Replacements in a minibinder against a DUF1871 protein

The target is a DUF1871 domain-containing protein from Bacillaceae.

Target sequence: MNILNKQDKSIPLNQWLEEWDPLNIGPSSYDTEKADIMGILYITDNPRTVAAKIKEIIEFSFEETLSMEKCLAAANTMLLLKNDSSCSI

Starting binder, 84 residues: SVMLRRAIQMLIQLAFERAGGYSEEAEELASQLREEGKKVKSVEEVIRLLERIIERVLPNFSEEKKREVFEEGLRIVREEVAKQ

All structures and binding effects here are computed estimates, and none has been checked by experiment.

Trial 1. Binder arginine 5 goes to threonine. In helix 1, this arginine forms a salt bridge with target Glu63, hydrogen bonds to the Phe60 backbone and lies against Phe60 and Ser61. Compared with the baseline, for now the starting design, the variant shows a large predicted loss of affinity. No reliable complex emerges, probably because a short, neutral threonine cannot supply the reach or the charge.

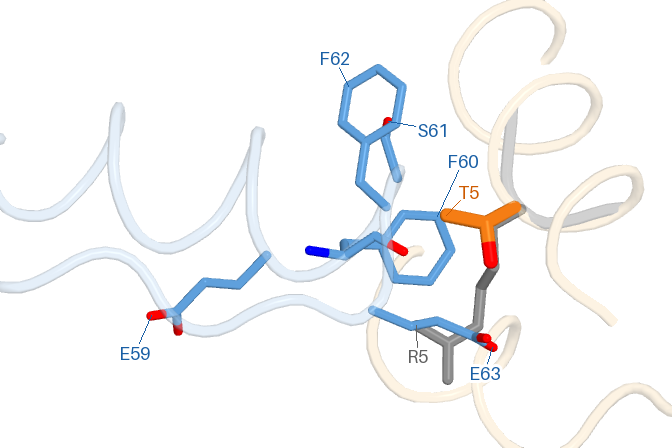
Arginine 5 to threonine, overlaid on the earlier pose near target Phe60 and Glu63, with the old side chain gray, the new one orange and target residues blue. In every panel, a dashed line is a polar contact in that particular model; the description keeps to bonds found in a majority of the models.

Trial 2. Next door, binder arginine 6 goes to threonine. The arginine pairs with target Glu33, hydrogen bonds to the Ser29 backbone and rests against Ser61 and Phe62. The predicted outcome is a large drop in affinity. The binder's placement becomes uncertain, suggesting that it takes a long side chain to span these separate stretches of the target.

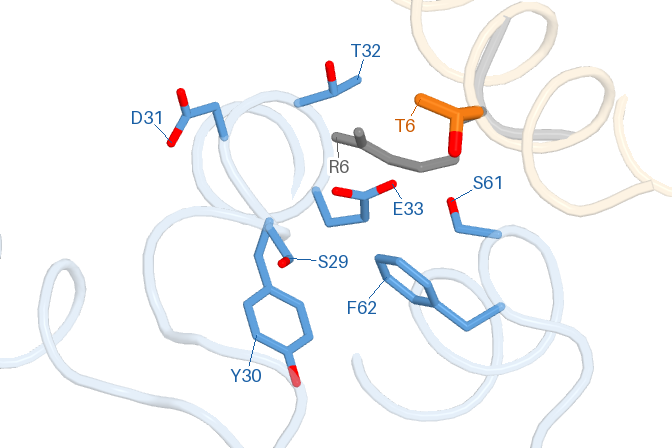
Arginine 6 to threonine, overlaid on the earlier pose near target Ser29, Glu33, Ser61 and Phe62.

Trial 3. Binder serine 23, a loop residue that only grazes target Ile43, goes to histidine. Under this variant, interaction is predicted to be disfavored. Histidine makes no more of Ile43, while binder Arg6 loses contact with target Phe62. The local contacts do not explain the decline.

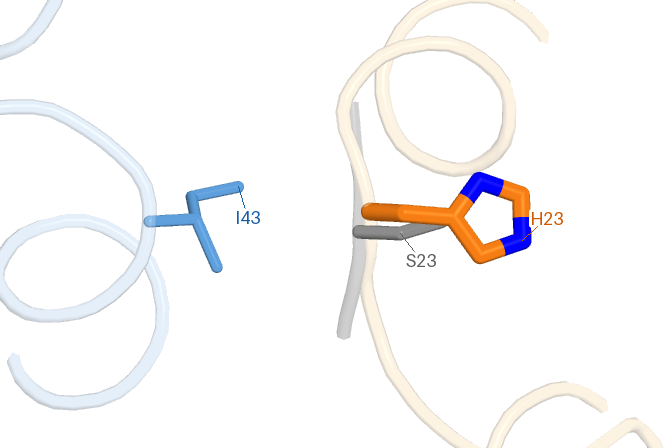
Serine 23 to histidine, beside target Ile43.

Trial 4. Binder glutamine 13 goes to valine, and glutamate 27 to leucine. Gln13, in helix 1, hydrogen bonds to target Asp36 and the Thr32 backbone. Glu27, in helix 2, lies against target Ile40 and forms a salt bridge with Lys53. Relative to the baseline, the binder carrying both shows a large predicted gain in affinity and takes its place. Val13 sits against Thr32 and Asp36, while Leu27 contacts Ile40 and Ile43 and hydrogen bonds to Lys53 through its own backbone. Binder Arg34 also gains a salt bridge to target Asp36, and binder Val2 meets target Glu63. Leucine plausibly suits the isoleucines better than a carboxylate does, though this trial alone cannot divide the credit.

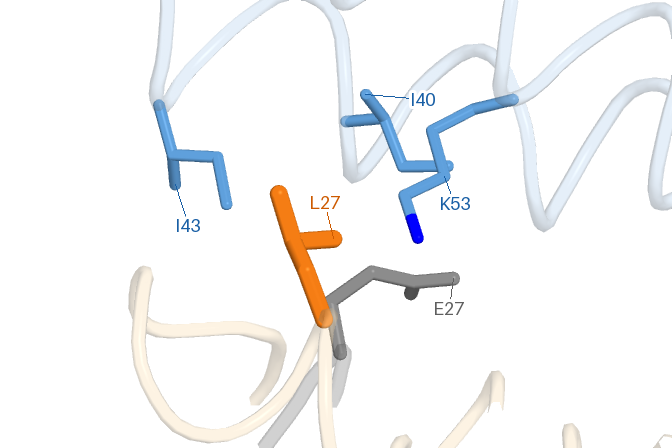
Glutamate 27 to leucine, with target Ile40, Ile43 and Lys53.

Trial 5. Binder valine 13, resting against target Thr32 and Asp36, goes back to glutamine. The prediction is essentially no change in affinity, so valine stays. Glutamine recovers its hydrogen bonds, while binder Arg34 loses its bridge to Asp36, perhaps an even trade. Since Leu27 is now the only difference from the start, it appears to account for most of the preceding gain.

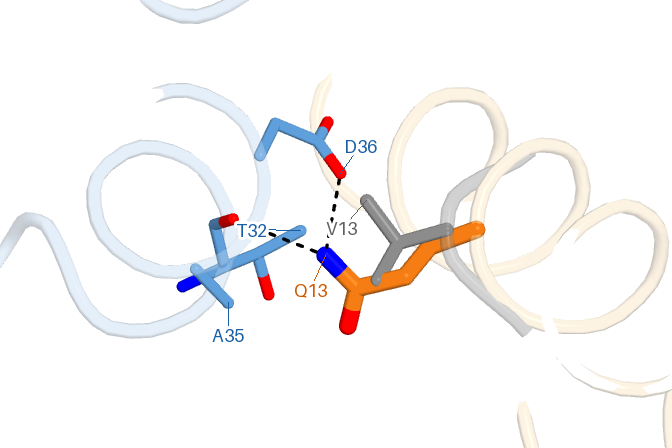
Valine 13 to glutamine, with target Thr32, Ala35 and Asp36.

Trial 6. Binder glutamate 17, which brushes target Ala35 from helix 1, goes to aspartate. With this variant, interaction is expected to be about unaffected, and the baseline stands. The shorter acid makes no lasting target contact, but there was probably little to lose.

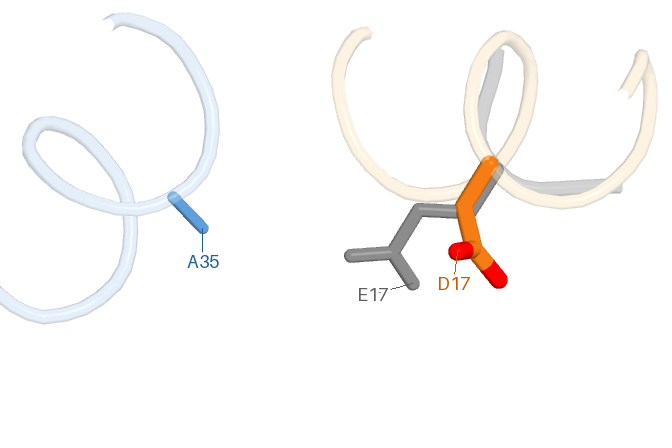
Glutamate 17 to aspartate, near target Ala35.

Trial 7. Binder glycine 37, in helix 2 and in faint contact with target Phe60, goes to proline. Against the baseline, the proline variant shows a steep predicted loss of affinity. It has no dependable modeled pose. Proline lacks the amide hydrogen needed within a helix, so it likely distorts the segment carrying binder Arg34 and Lys38.

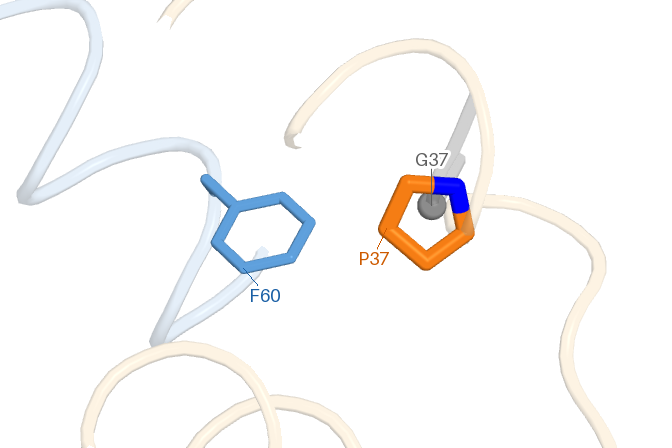
Glycine 37 to proline, near target Phe60.

Trial 8. Binder arginine 5 goes to leucine, and valine 13 to glutamate. Arg5 engages target Phe60, Ser61 and Glu63, while Val13 contacts target Thr32 and Asp36. For the pair, the predicted outcome is much lower affinity. The complex cannot be modeled with confidence. Leucine cannot form the Glu63 salt bridge, and glutamate would put negative charge beside Asp36, so either could be responsible.

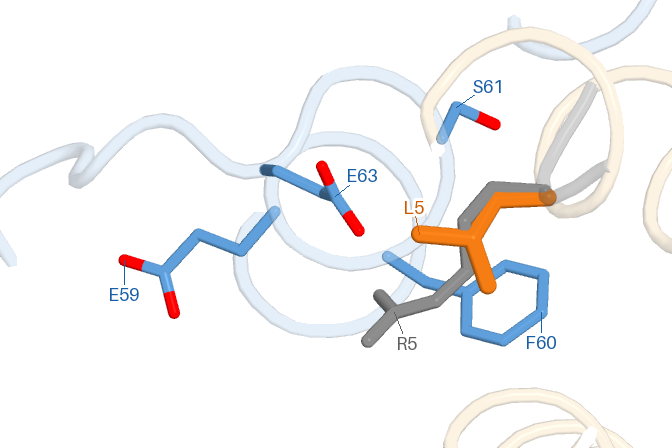
Arginine 5 to leucine, overlaid on the earlier pose near target Phe60, Ser61 and Glu63.

Trial 9. Binder arginine 34 goes to lysine. From helix 2, the arginine forms salt bridges with target Asp36 and Glu56 and lies along Phe60. Under the lysine variant, interaction is predicted to be strongly disfavored. Lysine keeps those contacts and sits near the like-charged target Lys53, while binder Val2 loses target Glu63 and binder Val13 loses target Thr32. These shifts hardly explain so large a loss. Arginine's broad, flat guanidinium may fit between the acids better than a compact amine.

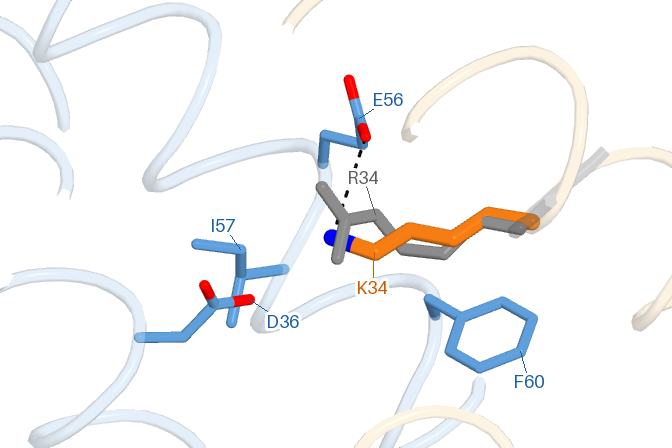
Arginine 34 to lysine, with target Asp36, Glu56, Ile57 and Phe60.

Trial 10. Binder glutamine 9 goes to asparagine, and tyrosine 22 to valine. Gln9, in helix 1, touches target Phe60 and hydrogen bonds to Ser61 and the Ile57 backbone. Tyr22, in the loop, hydrogen bonds to target Asp36 and covers Gly39, Ile40 and Ile43. In comparison to the baseline, this binder shows a predicted loss of affinity. Asn9 keeps Phe60 and Ser61 but misses Ile57, and Val22 retains only Ile43. Binder Val2 and Val13 again lose target Glu63 and Thr32, respectively. Both new side chains seem too short, though their effects cannot be separated.

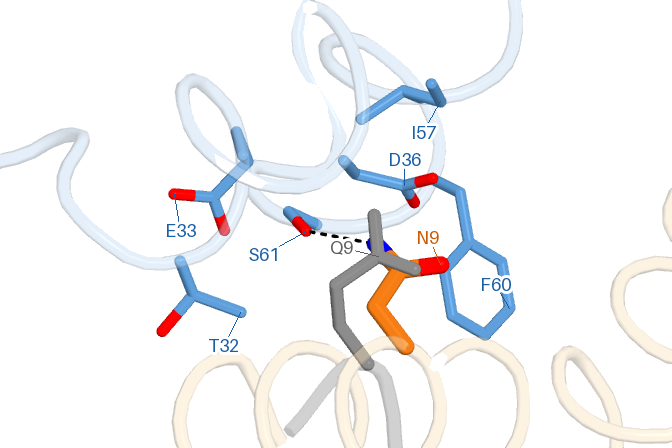
Glutamine 9 to asparagine, with target Asp36, Ile57, Phe60 and Ser61.

Trial 11. Binder tyrosine 22 goes to phenylalanine, and arginine 34 to glutamate. Both original residues engage target Asp36, and Arg34 also pairs with target Glu56. The predicted result is a severe loss of affinity. No trustworthy pose is found. Phenylalanine lacks the hydroxyl for Asp36, and glutamate faces acids with its own negative charge. Repulsion is a likely contributor, but the hydroxyl's worth is not isolated.

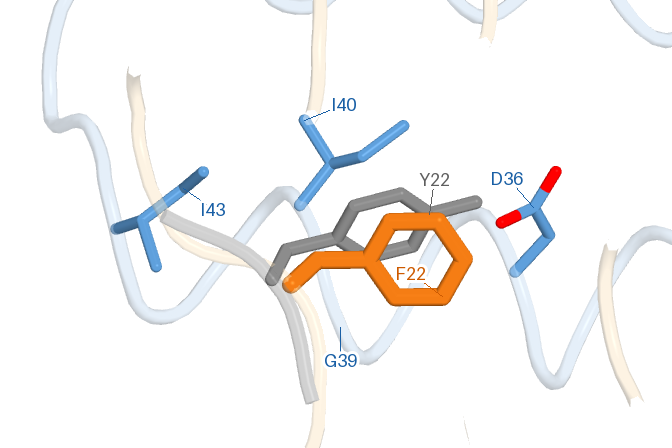
Tyrosine 22 to phenylalanine, overlaid on the earlier pose near target Asp36, Gly39, Ile40 and Ile43.

Trial 12. Binder glutamate 24, early in helix 2 and just within reach of target Ile43, goes to glutamine. With this replacement, interaction is expected to be largely unchanged, and it is not kept. The amide adds a hydrogen bond to the Ile43 backbone, but at the edge of the interface that may be worth little more than a bond to water.

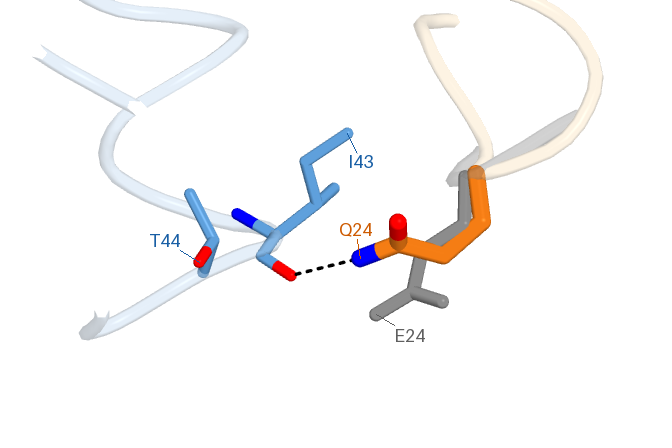
Glutamate 24 to glutamine, with target Ile43 and Thr44.

Trial 13. Binder methionine 10, which leans on target Thr32 from helix 1, goes to glutamine. Compared with the baseline, the glutamine binder shows a predicted gain in affinity and becomes the new baseline. Gln10 leans on the same threonine, so the contacts offer no explanation. A polar side chain may simply suit this spot, where Thr32 is flanked by target Asp31 and Glu33.

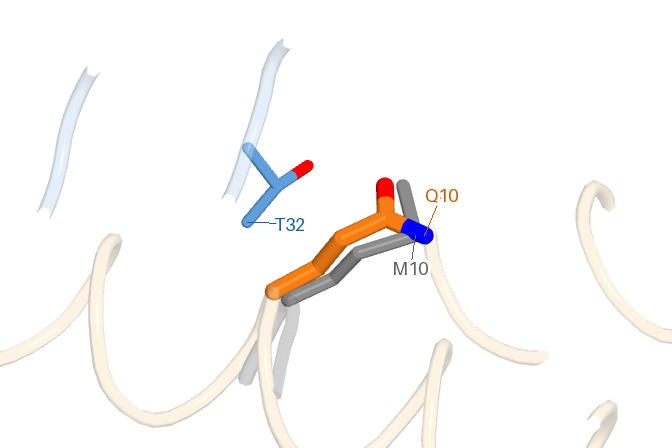
Methionine 10 to glutamine, beside target Thr32.

Trial 14. Binder valine 13 goes to glutamine, and lysine 38 to valine. Val13 contacts target Thr32 and Asp36, and Lys38, in helix 2, lies against target Phe60. The predicted outcome for the pair is lower affinity. Gln13 adds hydrogen bonds to Asp36 and the Thr32 backbone, and Val38 still meets Phe60, so no lost contact accounts for it. Valine is less comfortable in a helix than lysine, but the blame cannot be assigned to either replacement.

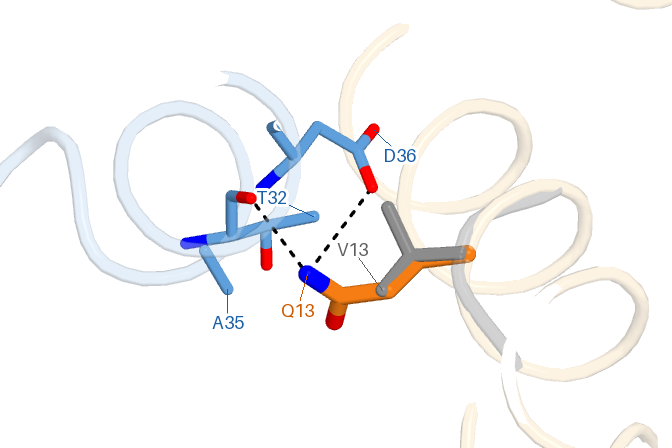
Valine 13 to glutamine, with target Thr32, Ala35 and Asp36.

Trial 15. Binder serine 31, which hydrogen bonds from helix 2 to target Lys53 and Glu56, goes to tyrosine. Under this variant, interaction is predicted to be favored, and it becomes the baseline. Tyr31 gives up those hydrogen bonds and lays its ring against Glu56. Burying more surface probably outweighs polar bonds for which water competes.

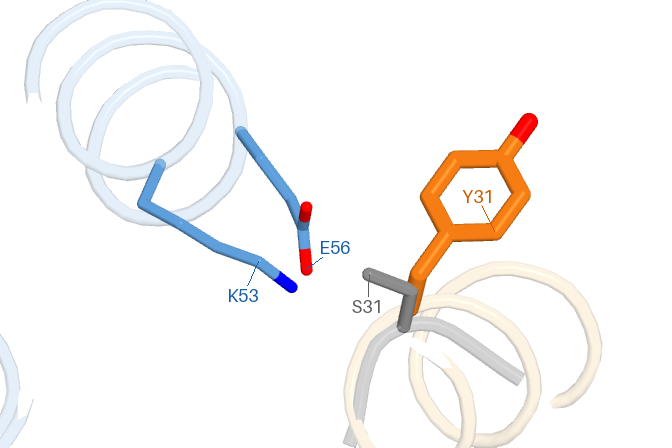
Serine 31 to tyrosine, with target Lys53 and Glu56.

Trial 16. Binder isoleucine 8, in helix 1, goes to leucine, and arginine 34 to methionine. Both original residues touch target Phe60, and Arg34 also bridges target Asp36 and Glu56, close to Lys53. Relative to the baseline, this binder shows a large predicted loss of affinity. Its position on the target is unresolved. Losing the salt bridges is a plausible cause, given the other results at position 34, although Leu8 may contribute.

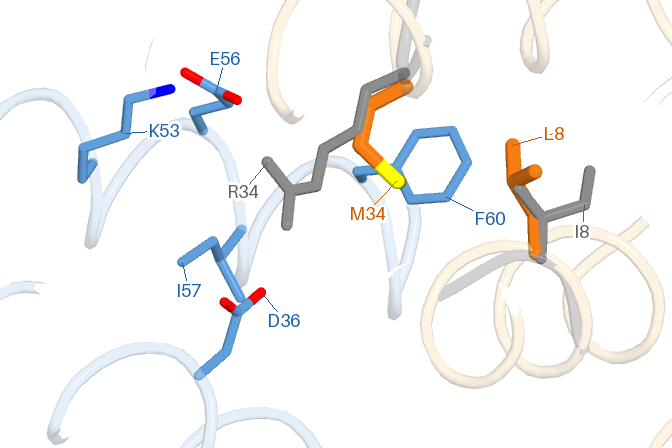
Arginine 34 to methionine and isoleucine 8 to leucine, overlaid on the earlier pose near target Asp36, Glu56 and Phe60.

Trial 17. Binder valine 13 goes to isoleucine, and glutamate 24 to threonine. Val13 sits against target Thr32 and Asp36, while Glu24 skims target Ile43. The prediction is a sharp fall in affinity. The new residues keep the same partners, but binder Arg6 loses its hydrogen bond to the target Ser29 backbone. Binder Gln9, which in this baseline bonds to target Asp36, switches to Ser61 and the Ile57 backbone. Extra bulk at position 13 might nudge helix 1, but Thr24 cannot be ruled out.

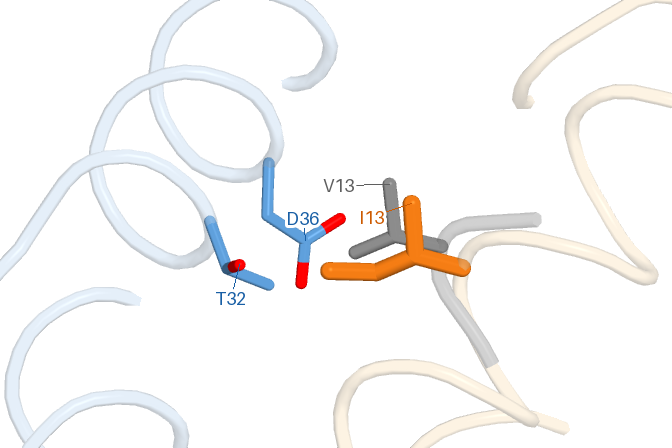
Valine 13 to isoleucine, with target Thr32 and Asp36.

Trial 18. Binder valine 13, still against target Thr32 and Asp36, goes to glutamine on its own. With this variant, interaction is predicted to be disfavored, so valine remains. Gln13 hydrogen bonds to Asp36 and the Thr32 backbone, while binder Gln9 leaves Asp36 for target Ser61 and Ile57. The glutamines may compete for Asp36. This replacement was neutral before Gln10 and Tyr31 arrived, so its effect seems to depend on the rest of the binder.

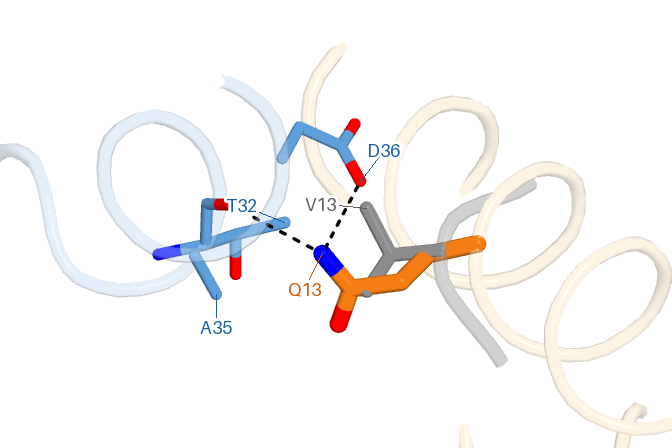
Valine 13 to glutamine, with target Thr32, Ala35 and Asp36.

The best design overall comes from trial 15 and carries methionine 10 to glutamine, glutamine 13 to valine, glutamate 27 to leucine and serine 31 to tyrosine. Its interface is modeled with confidence, and it is predicted to bind far better than the start.

Final sequence: SVMLRRAIQQLIVLAFERAGGYSEEALELAYQLREEGKKVKSVEEVIRLLERIIERVLPNFSEEKKREVFEEGLRIVREEVAKQ

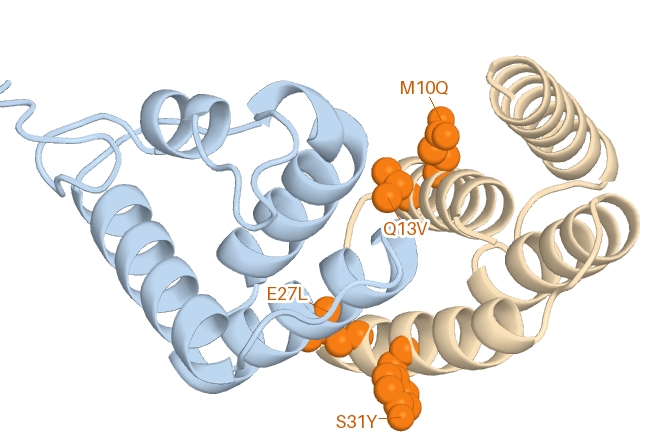
The whole final complex, with the target pale blue, the binder pale orange and side chains that differ from the start as orange spheres.

For this target, the predictions favor arginines at binder positions 5, 6 and 34, facing target Glu63, Glu33 and the Asp36/Glu56 pair, respectively. At 34, even lysine falls short. Target Phe60 is surrounded by binder Arg5, Ile8, Gln9, Arg34 and Lys38, though Ile8, Gln9 and Lys38 were only changed alongside other residues.

The target's Ile40 and Ile43 patch favors leucine at binder position 27, with Tyr22 covering it too and reaching target Asp36. The models also prefer tyrosine at 31 against target Glu56, and glutamine at 10 and a compact valine at 13 beside target Thr32. Binder positions 17 and 24 tolerate the conservative replacements tried singly, without benefit.

The predictions argue against shortening or neutralizing the key arginines, placing proline within helix 2, putting histidine at 23 and, less certainly, bringing acids near target Asp36. They also give little reason to chase hydrogen bonds for their own sake, since those added at binder positions 13 and 24 bring no computed gain.